The target is a bacterial DapH/DapD/GlmU-related protein, or possibly one domain of it: MIFKIFWFLRGILYMPFFGKYKFPSYIGKPVYIGNFHRIFISKRVRIFPGSRIEVVDDESSILFEENISIGQNFHITSGGQLIIGKDTTIAENVMITNIDHEYKEIGVHILKQPLIVKETKIGENCFIGFGAVIQAGTILGNHCIVGF

The starting design is a 66-residue minibinder: MSMEYDEDENKAVVVDDEGTSVFKADKKKKQMTMTMDGEEYVIKQDDDDPNRLVVVLPDGEEEVIL

This is the structural model for those sequences.
């Protein structure tokens, strides 16, 4: 498809700024990429348009292992070490995060309470269905099917 | 448009109606160079918005390309 050649070129142009980027991956037009050098993209990672991919600090990371397909409007935020296992397919409008808010202080708005990071992982050869939300603390093993 | 990529050299060759552009990545310097019509240009992240890429023109001006 002619439109995908532009997505390949985008990925290549971003390559020196990512922590890792291996061809033949591609990236459709993102909404936002935060902290490029902490994002590690292996071979054959296919990201459709509309993504928001964010690593909140220099001690955190996102690793996309090999052969991952990600549908439109993907949202992922990491405040720790977040790994998406090889051969995983993620449908459209999926959100993944390892960050949560502390809810221990009664009468304090959630956005003013401390952030906490919970181990969050998606194993190999998973299918994450349309509109799924993978909340902080979710550990999926291999060959899992979630939410459609 | 057509594109070929050489992973060992981090080099992409893009051919379109305007000619051939050669893109070569330097991960240590966090920059890309583009060669077109015998001229070499540096591509870097915009200072104000890292999601935008700019080409540095010979006169030092920057132009947004992505």
């Amino acid at each position: 498809m002619i439109f995908k050649i532009f997505w390949f070129l985008r990925g290549i142009l971003y390559m020196p700024f990512f922590g890792k980027y291996k061809f033949p991956s591609y990236i459709g037009k993102p909404v936002y990429i935060g902290n490029f050098h902490r994002i590690f993209i292996s071979k054959r990672v296919r990201i459709f348009p509309g993504s928001r991919i964010e690593v909140v600090d220099d001690e955190s990371s996102i690793l996309f292992e090999e052969n991952i397909s990600i549908g439109q409007n993907f949202h992922i935020t990491s405040g720790g070490q977040l790994i998406i296992g090889k051969d995983t397919t993620i449908a459209e409008n999926v959100m993944i995060t390892n960050i949560d808010h502390e809810y221990k202080e009664i009468g304090v708005h959630i956005l003013k309470q401390p952030l906490i990071v919970k181990e969050t992982k998606i194993g190999e050869n998973c299918f994450i269905g349309f509109g799924a939300v993978i909340q902080a603390g979710t550990i999926l093993g291999n060959h899992c099917i979630v939410g459609f | 448009m057509s594109m070929e990529y050489d992973e060992d050299e981090n080099k992409a060759v893009v051919v379109d109606d305007e000619g051939t552009s050669v893109f070569k990545a330097d991960k240590k310097k966090k920059q890309m160079t583009m060669t077109m019509d015998g001229e070499e240009y540096v591509i870097k992240q915009d200072d104000d918005d890292p999601n935008r890429l700019v080409v540095v023109l010979p006169d030092g001006e920057e132009e947004v390309i992505l």

The site is largely hydrophobic. The target's helical residues from Ile5 to Phe17 present aliphatic and aromatic side chains, joined by Tyr32 and Ile33 on a strand and by loop residues such as Phe23 and Phe36. The binder covers this surface with its strands and loops. Every structure and outcome here is a computed estimate, and nothing has been measured. Each mutant is built on the best design so far, the incumbent, and compared with it.

## Positions 23 and 53

The first mutant changes binder Phe23 to Tyr and Leu53 to Phe, and the prediction places it below the incumbent. Phe23 lies against target Leu9 and Leu13, and Leu53 against target Leu13, Tyr14 and Phe17. The mutant has no reliable placement on the target. A hydroxyl among leucines or a ring in a leucine-sized space could each be responsible.

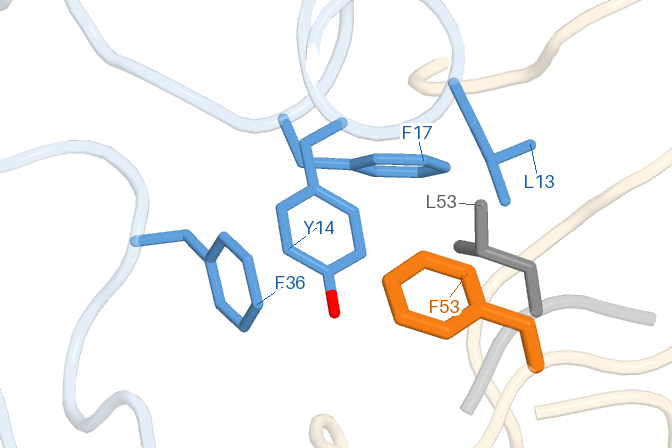
Binder Leu53 to Phe beside target Leu13, Tyr14 and Phe17, with the old side chain gray, the new one orange and target residues blue. These views use one predicted model apiece and draw its polar contacts as dashes; the text counts only contacts that most of the models share.

## Positions 4, 44 and 66

With Glu4 to Ser, Lys44 to Arg and Leu66 to Gln installed, the binder is expected to be inferior, and its position becomes uncertain. Glu4 and Lys44 have little contact to lose. Leu66, on the last strand, rests on target Arg10, Leu13 and Tyr14, so a polar amide there is the likeliest suspect.

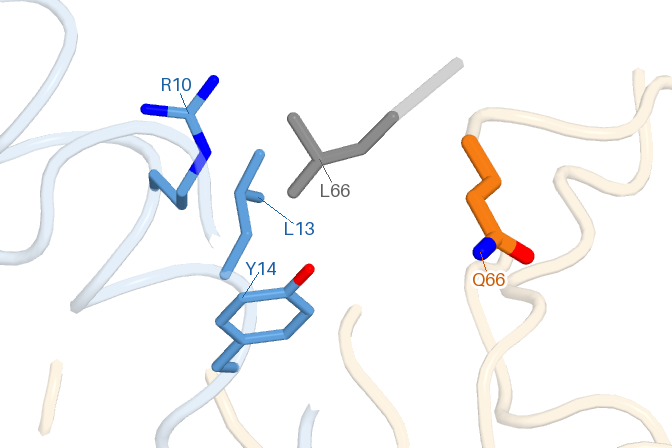
Leu66 to Gln, overlaid on the earlier pose, with target Arg10, Leu13 and Tyr14.

## Positions 5, 25 and 50

With Tyr5 to His, Ala25 to Ser and Pro50 to Ser, the binder is predicted to hold the target less avidly. Tyr5 covers target Ile12, Met15 and Phe23, Ala25 meets target Pro16, and Pro50 grazes target Phe36. All three replacements bring more polarity to nonpolar neighbours, which may be why no dependable pose emerges.

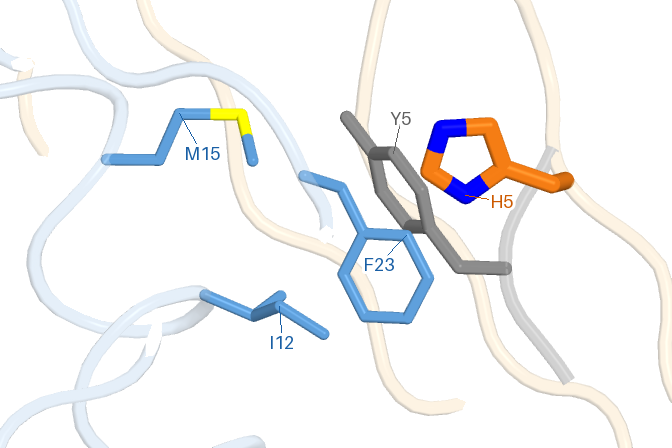
Tyr5 to His, overlaid on the earlier pose, with target Ile12, Met15 and Phe23.

## Positions 3, 27 and 45

Met3 to Phe, Lys27 to Glu and Gln45 to Arg together rank below the incumbent in the prediction. Met3 nestles among target Phe8, Leu9, Ile12 and Phe23, Lys27 hydrogen-bonds to the backbone of target Phe18, and Gln45 leans on target Phe17. Glutamate cannot donate lysine's hydrogen bond, but the mutant's placement is too uncertain to assign blame.

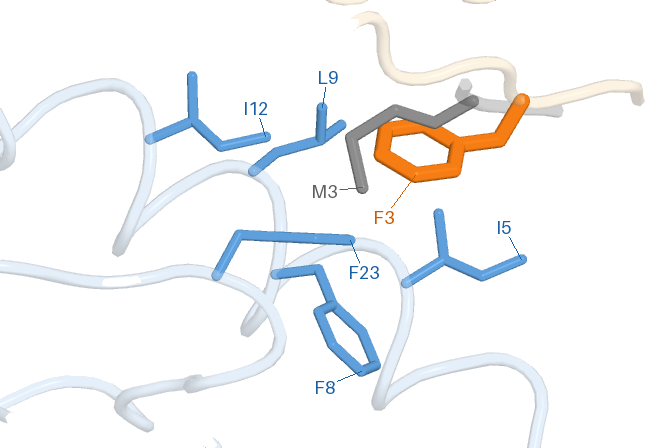
Met3 to Phe with target Phe8, Leu9, Ile12 and Phe23.

## Position 66

Leu66 to Met, on its own, gives a binder predicted to be inferior, with no trustworthy pose. Methionine is also hydrophobic, so greasiness alone seems insufficient against target Arg10, Leu13 and Tyr14. Leucine's branched, less flexible shape may matter.

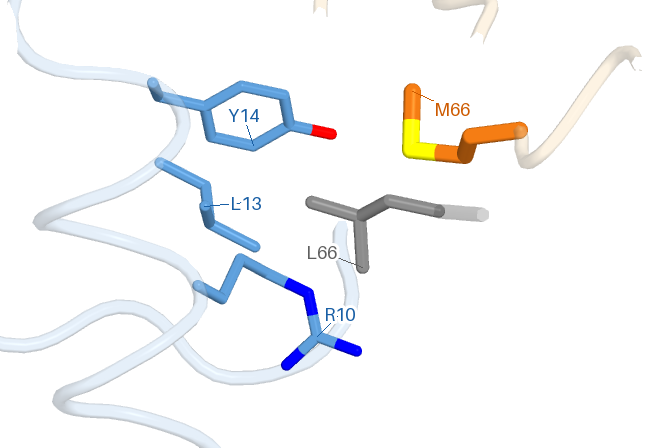
Leu66 to Met, overlaid on the earlier pose, with target Arg10, Leu13 and Tyr14.

## Position 31

With Gln31 to Arg, the modelled binder may well hold the target more avidly, and it becomes the incumbent. On the fourth strand, the glutamine brushes target Pro16 and Phe17, while the arginine brushes only Pro16. These contacts do not explain the gain.

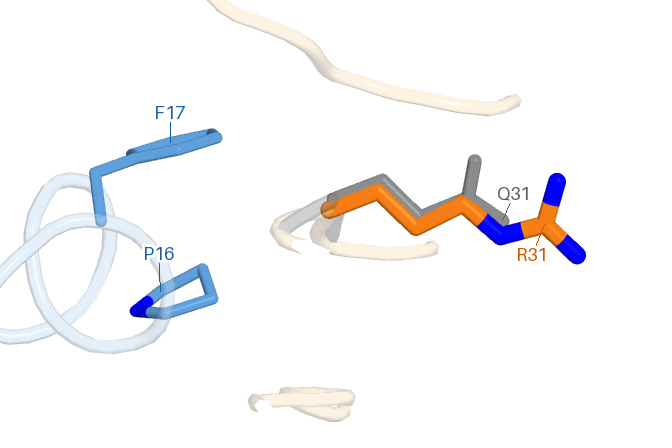
Gln31 to Arg near target Pro16 and Phe17.

## Positions 14, 43 and 66

Val14 to Thr, Ile43 to Leu and Leu66 to Phe put the mutant far below the incumbent in the prediction, without a credible pose. Val14 sits on target Leu9, where threonine would offer a hydroxyl in place of a methyl. Ile43 only skims target Leu13 and Phe17, while Phe66 adds bulk at an established contact. Their effects cannot be separated.

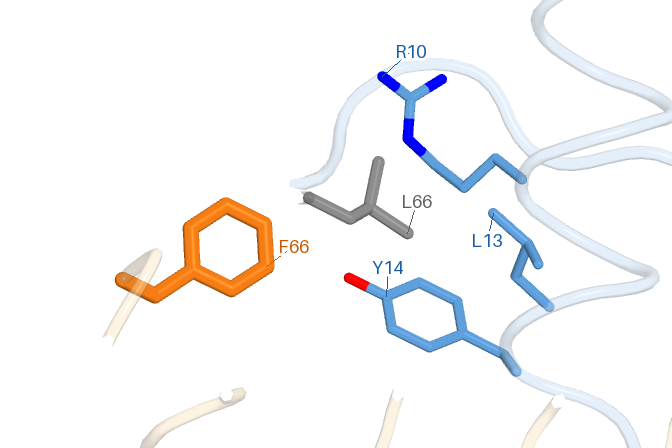
Leu66 to Phe, overlaid on the earlier pose, with target Arg10, Leu13 and Tyr14.

## Position 51

With Asn51 to Leu installed, the binder is predicted to be superior, and it takes over as incumbent. This loop residue keeps its backbone hydrogen bond to target Tyr14 and its packing against target Tyr32, Ile33 and Phe36. It gives up a hydrogen bond to the Ile33 backbone and reaches target Pro30. Filling this nonpolar patch apparently outweighs the lost bond.

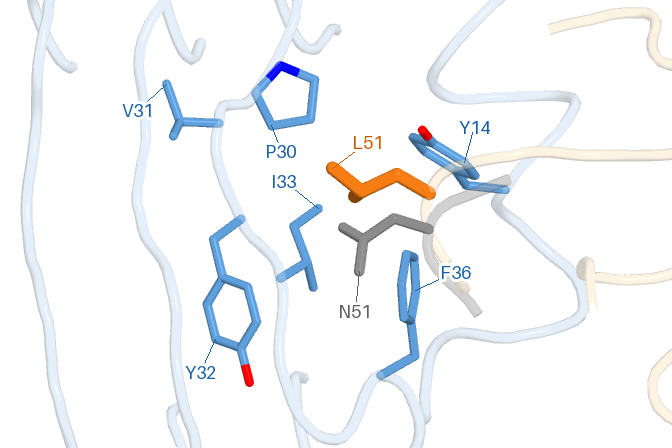
Asn51 to Leu among target Tyr14, Pro30, Tyr32, Ile33 and Phe36.

## Positions 3, 10 and 32

With Met3 to Phe, Asn10 to Glu and Met32 to Leu, predicted binding is much as before, so the incumbent stays. Phe3 keeps target Ile5 and Phe8 but trades Leu9 and Ile12 for target Phe23. Leu32 keeps target Leu13 and Pro16, and position 10 still grazes target Met15. Binder Leu32 and Ala12 both lose target Ile12, while binder Lys30 settles on target Phe17. Gains and losses seem to cancel.

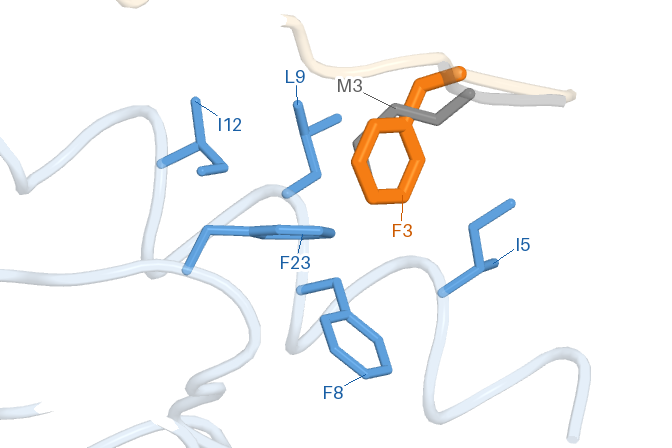
Met3 to Phe with target Ile5, Phe8, Leu9, Ile12 and Phe23.

## Positions 3, 51 and 53

Met3 to Tyr, Leu51 to Trp and Leu53 to Tyr leave the mutant far below the incumbent in the model, with no settled pose. All three original residues are well surrounded, and both leucines touch target Tyr14. Three large rings with polar groups may be more than these spaces can accept.

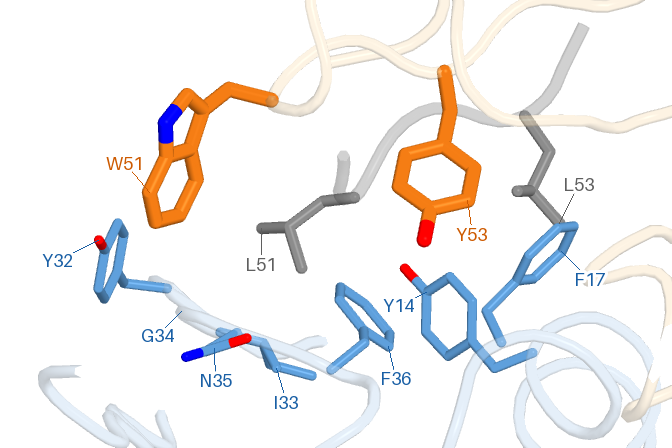
Leu53 to Tyr and Leu51 to Trp, overlaid on the earlier pose, with target Tyr14, Phe17, Tyr32, Ile33 and Phe36.

## Positions 28 and 30

With Lys28 to Glu and Lys30 to Arg installed, the computed binder is superior, and both are carried forward. Position 28 makes no lasting target contact either way. Lys30 only brushes target Pro16, Phe17 and His37, whereas Arg30 hydrogen-bonds to the Phe17 backbone and lies against His37. Its broad, flat guanidinium group suits both jobs, though Glu28 may also contribute.

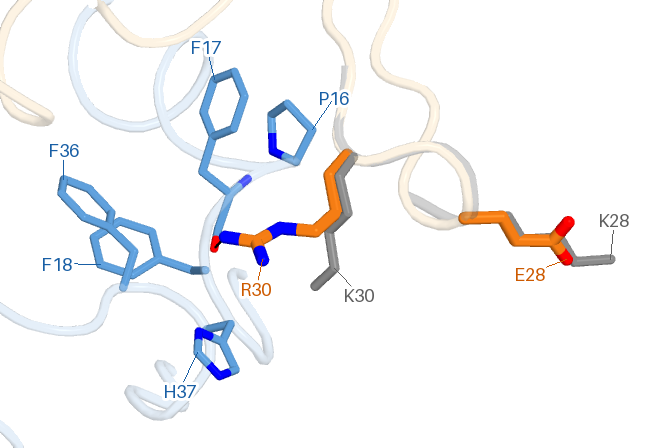
Lys30 to Arg and Lys28 to Glu, with target Pro16, Phe17 and His37.

## Position 51 again

With Leu51 to Asn, the binder is expected to hold the target far less avidly. Asparagine recovers the hydrogen bond to the target Ile33 backbone but loses target Pro30 and Phe36. Binder Pro50 also lets go of Phe36, and binder Arg30 of target His37. The reversal suggests that leucine supports its neighbours' packing as well as its own.

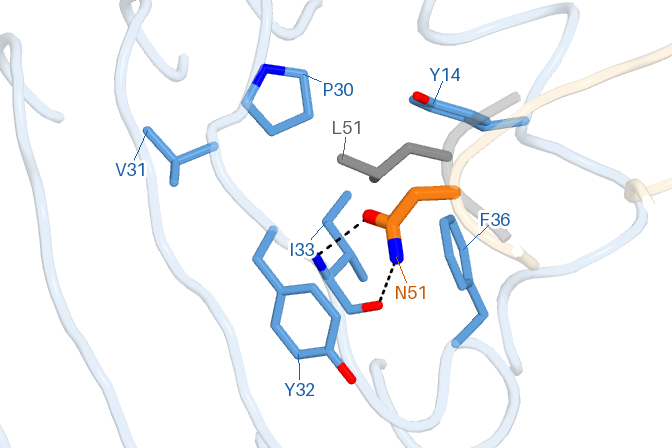
Leu51 to Asn among target Tyr14, Pro30, Tyr32, Ile33 and Phe36.

## Position 14

Val14 to Glu ranks far below the incumbent in the prediction. Valine packs against target Leu9, which glutamate hardly reaches, and binder Arg30 loses its hydrogen bond to target Phe17. A salt bridge from binder Glu7 to target Lys22 does not compensate. Placing a charge beside this hydrophobic surface is probably costly.

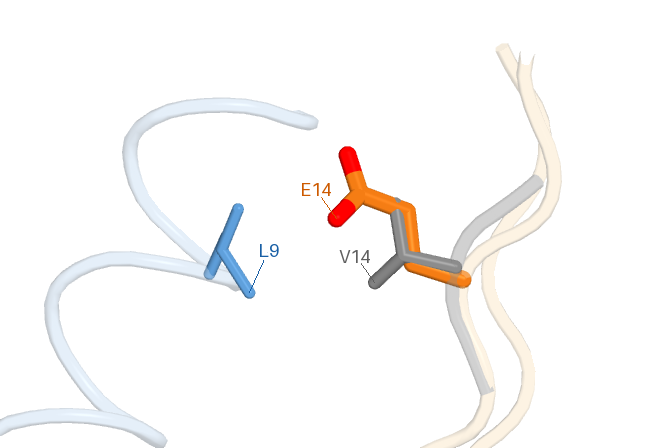
Val14 to Glu beside target Leu9.

## Positions 25, 32 and 63

With Ala25 to Gly, Met32 to Leu and Glu63 to Ala installed, the modelled binder is inferior. Glycine lacks the methyl that rests on target Pro16 and can loosen a strand. Leu32 swaps target Ile12 for Phe17, and position 63 stays clear of the target. Binder Ala12 also loses target Ile12, and binder Leu66 loses target Leu13, so thinner packing is a plausible cause.

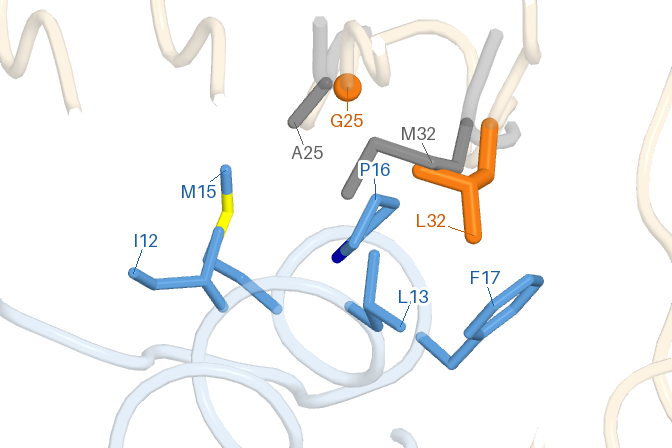
Met32 to Leu and Ala25 to Gly, with target Ile12, Leu13, Pro16 and Phe17.

## Positions 3, 32 and 43

With Met3 to Phe, Met32 to Leu and Ile43 to Val, predicted binding is more avid, making this the incumbent. Phe3 now keeps methionine's partners, target Ile5, Phe8, Leu9 and Ile12. Binder Leu32 and Ala12 lose target Ile12, and Val43 grazes target Phe17 as isoleucine did. The contacts show no clear gain. The first two replacements featured in the earlier tie, so Val43 or the changed background may matter.

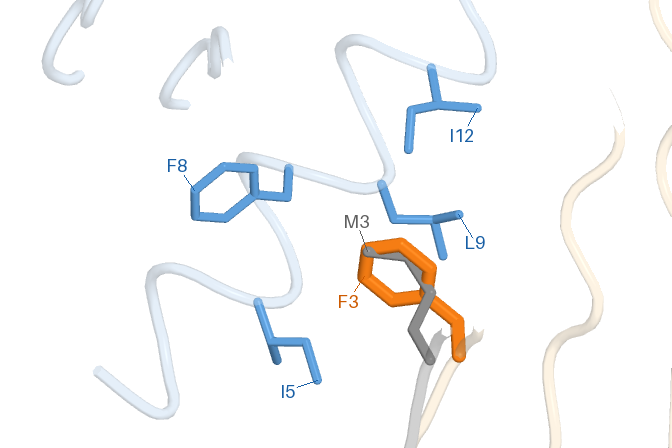
Met3 to Phe with target Ile5, Phe8, Leu9 and Ile12.

## Positions 10, 33 and 61

Asn10 to Glu, Thr33 to Ile and Glu61 to Ser lift the mutant above the incumbent in the prediction, and all are kept. None of the new residues steadily touches the target, and position 10 loses its light contact with target Met15. Binder Glu7 gains target Phe23, while binder Leu66 loses target Arg10. The benefit may be indirect, since isoleucine, for example, suits a strand.

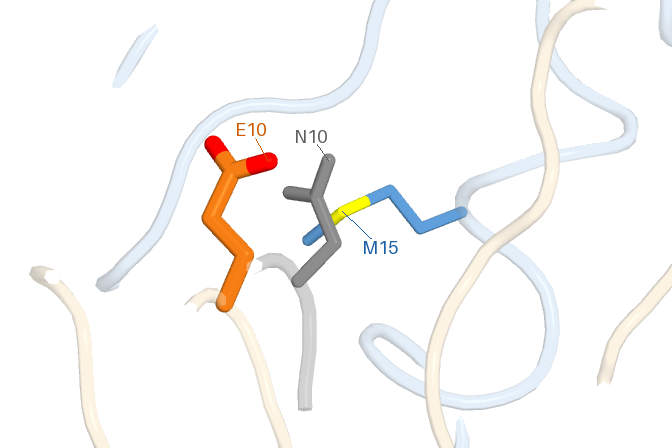
Asn10 to Glu near target Met15.

## Positions 1 and 66

With Met1 to Arg and Leu66 to Phe installed, the binder is expected to be inferior. Met1 covers target Phe6 and Leu9, which arginine abandons. Phe66 keeps target Leu13 and Tyr14 and adds Arg10, but binder Leu51 loses target Tyr32. Either replacement could be at fault.

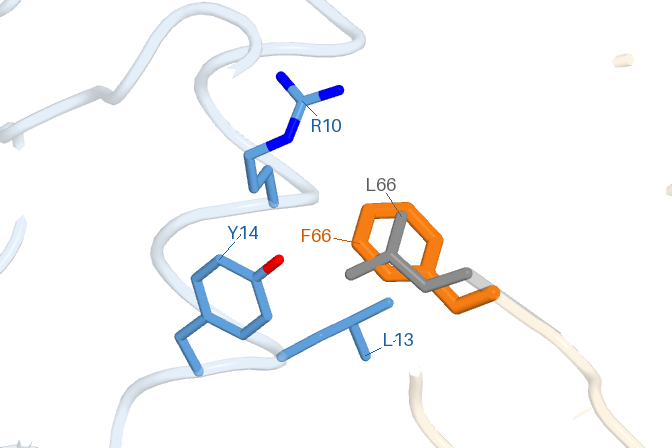
Leu66 to Phe with target Arg10, Leu13 and Tyr14.

## What the predictions favor

The best design overall carries Phe3, Glu10, Glu28, Arg30, Arg31, Leu32, Ile33, Val43, Leu51 and Ser61. It is predicted to be far better than the start, with a confidently modelled interface.

Its sequence is: MSFEYDEDEEKAVVVDDEGTSVFKADKEKRRLIMTMDGEEYVVKQDDDDPLRLVVVLPDGSEEVIL

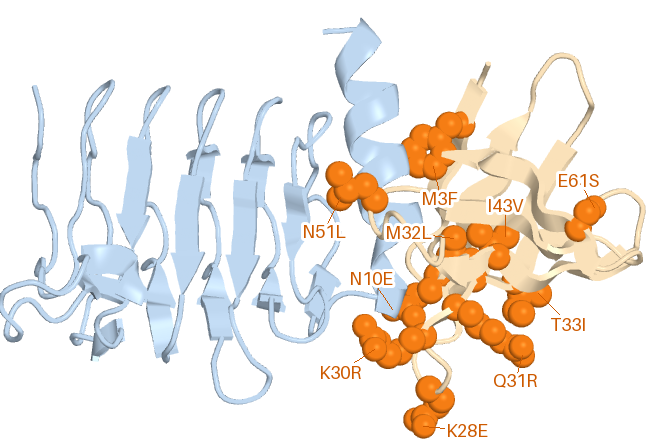
The final complex, with the target pale blue, the binder pale orange and side chains that differ from the start as orange spheres.

The predictions favor close-fitting hydrophobic cover for the target's helical face. Binder Met1, Phe3, Tyr5 and Val14 share target Ile5, Phe6, Leu9 and Ile12. Binder Phe23, Leu32, Leu53 and Leu66 converge on target Leu13, while the small Ala25 meets target Pro16.

The clearest preference is for leucine over asparagine at binder position 51, against target Pro30, Tyr32, Ile33 and Phe36. Single replacements also favor valine over glutamate at 14, leucine over methionine at 66 and, for unclear reasons, arginine over glutamine at 31. Arginine appears to suit position 30, beside target His37.

The predictions discourage putting charged or polar groups in place of hydrophobic packing, even when a hydrogen bond is gained. They also caution against aromatic rings at binder positions 51, 53 and 66, although those were only tried alongside other replacements.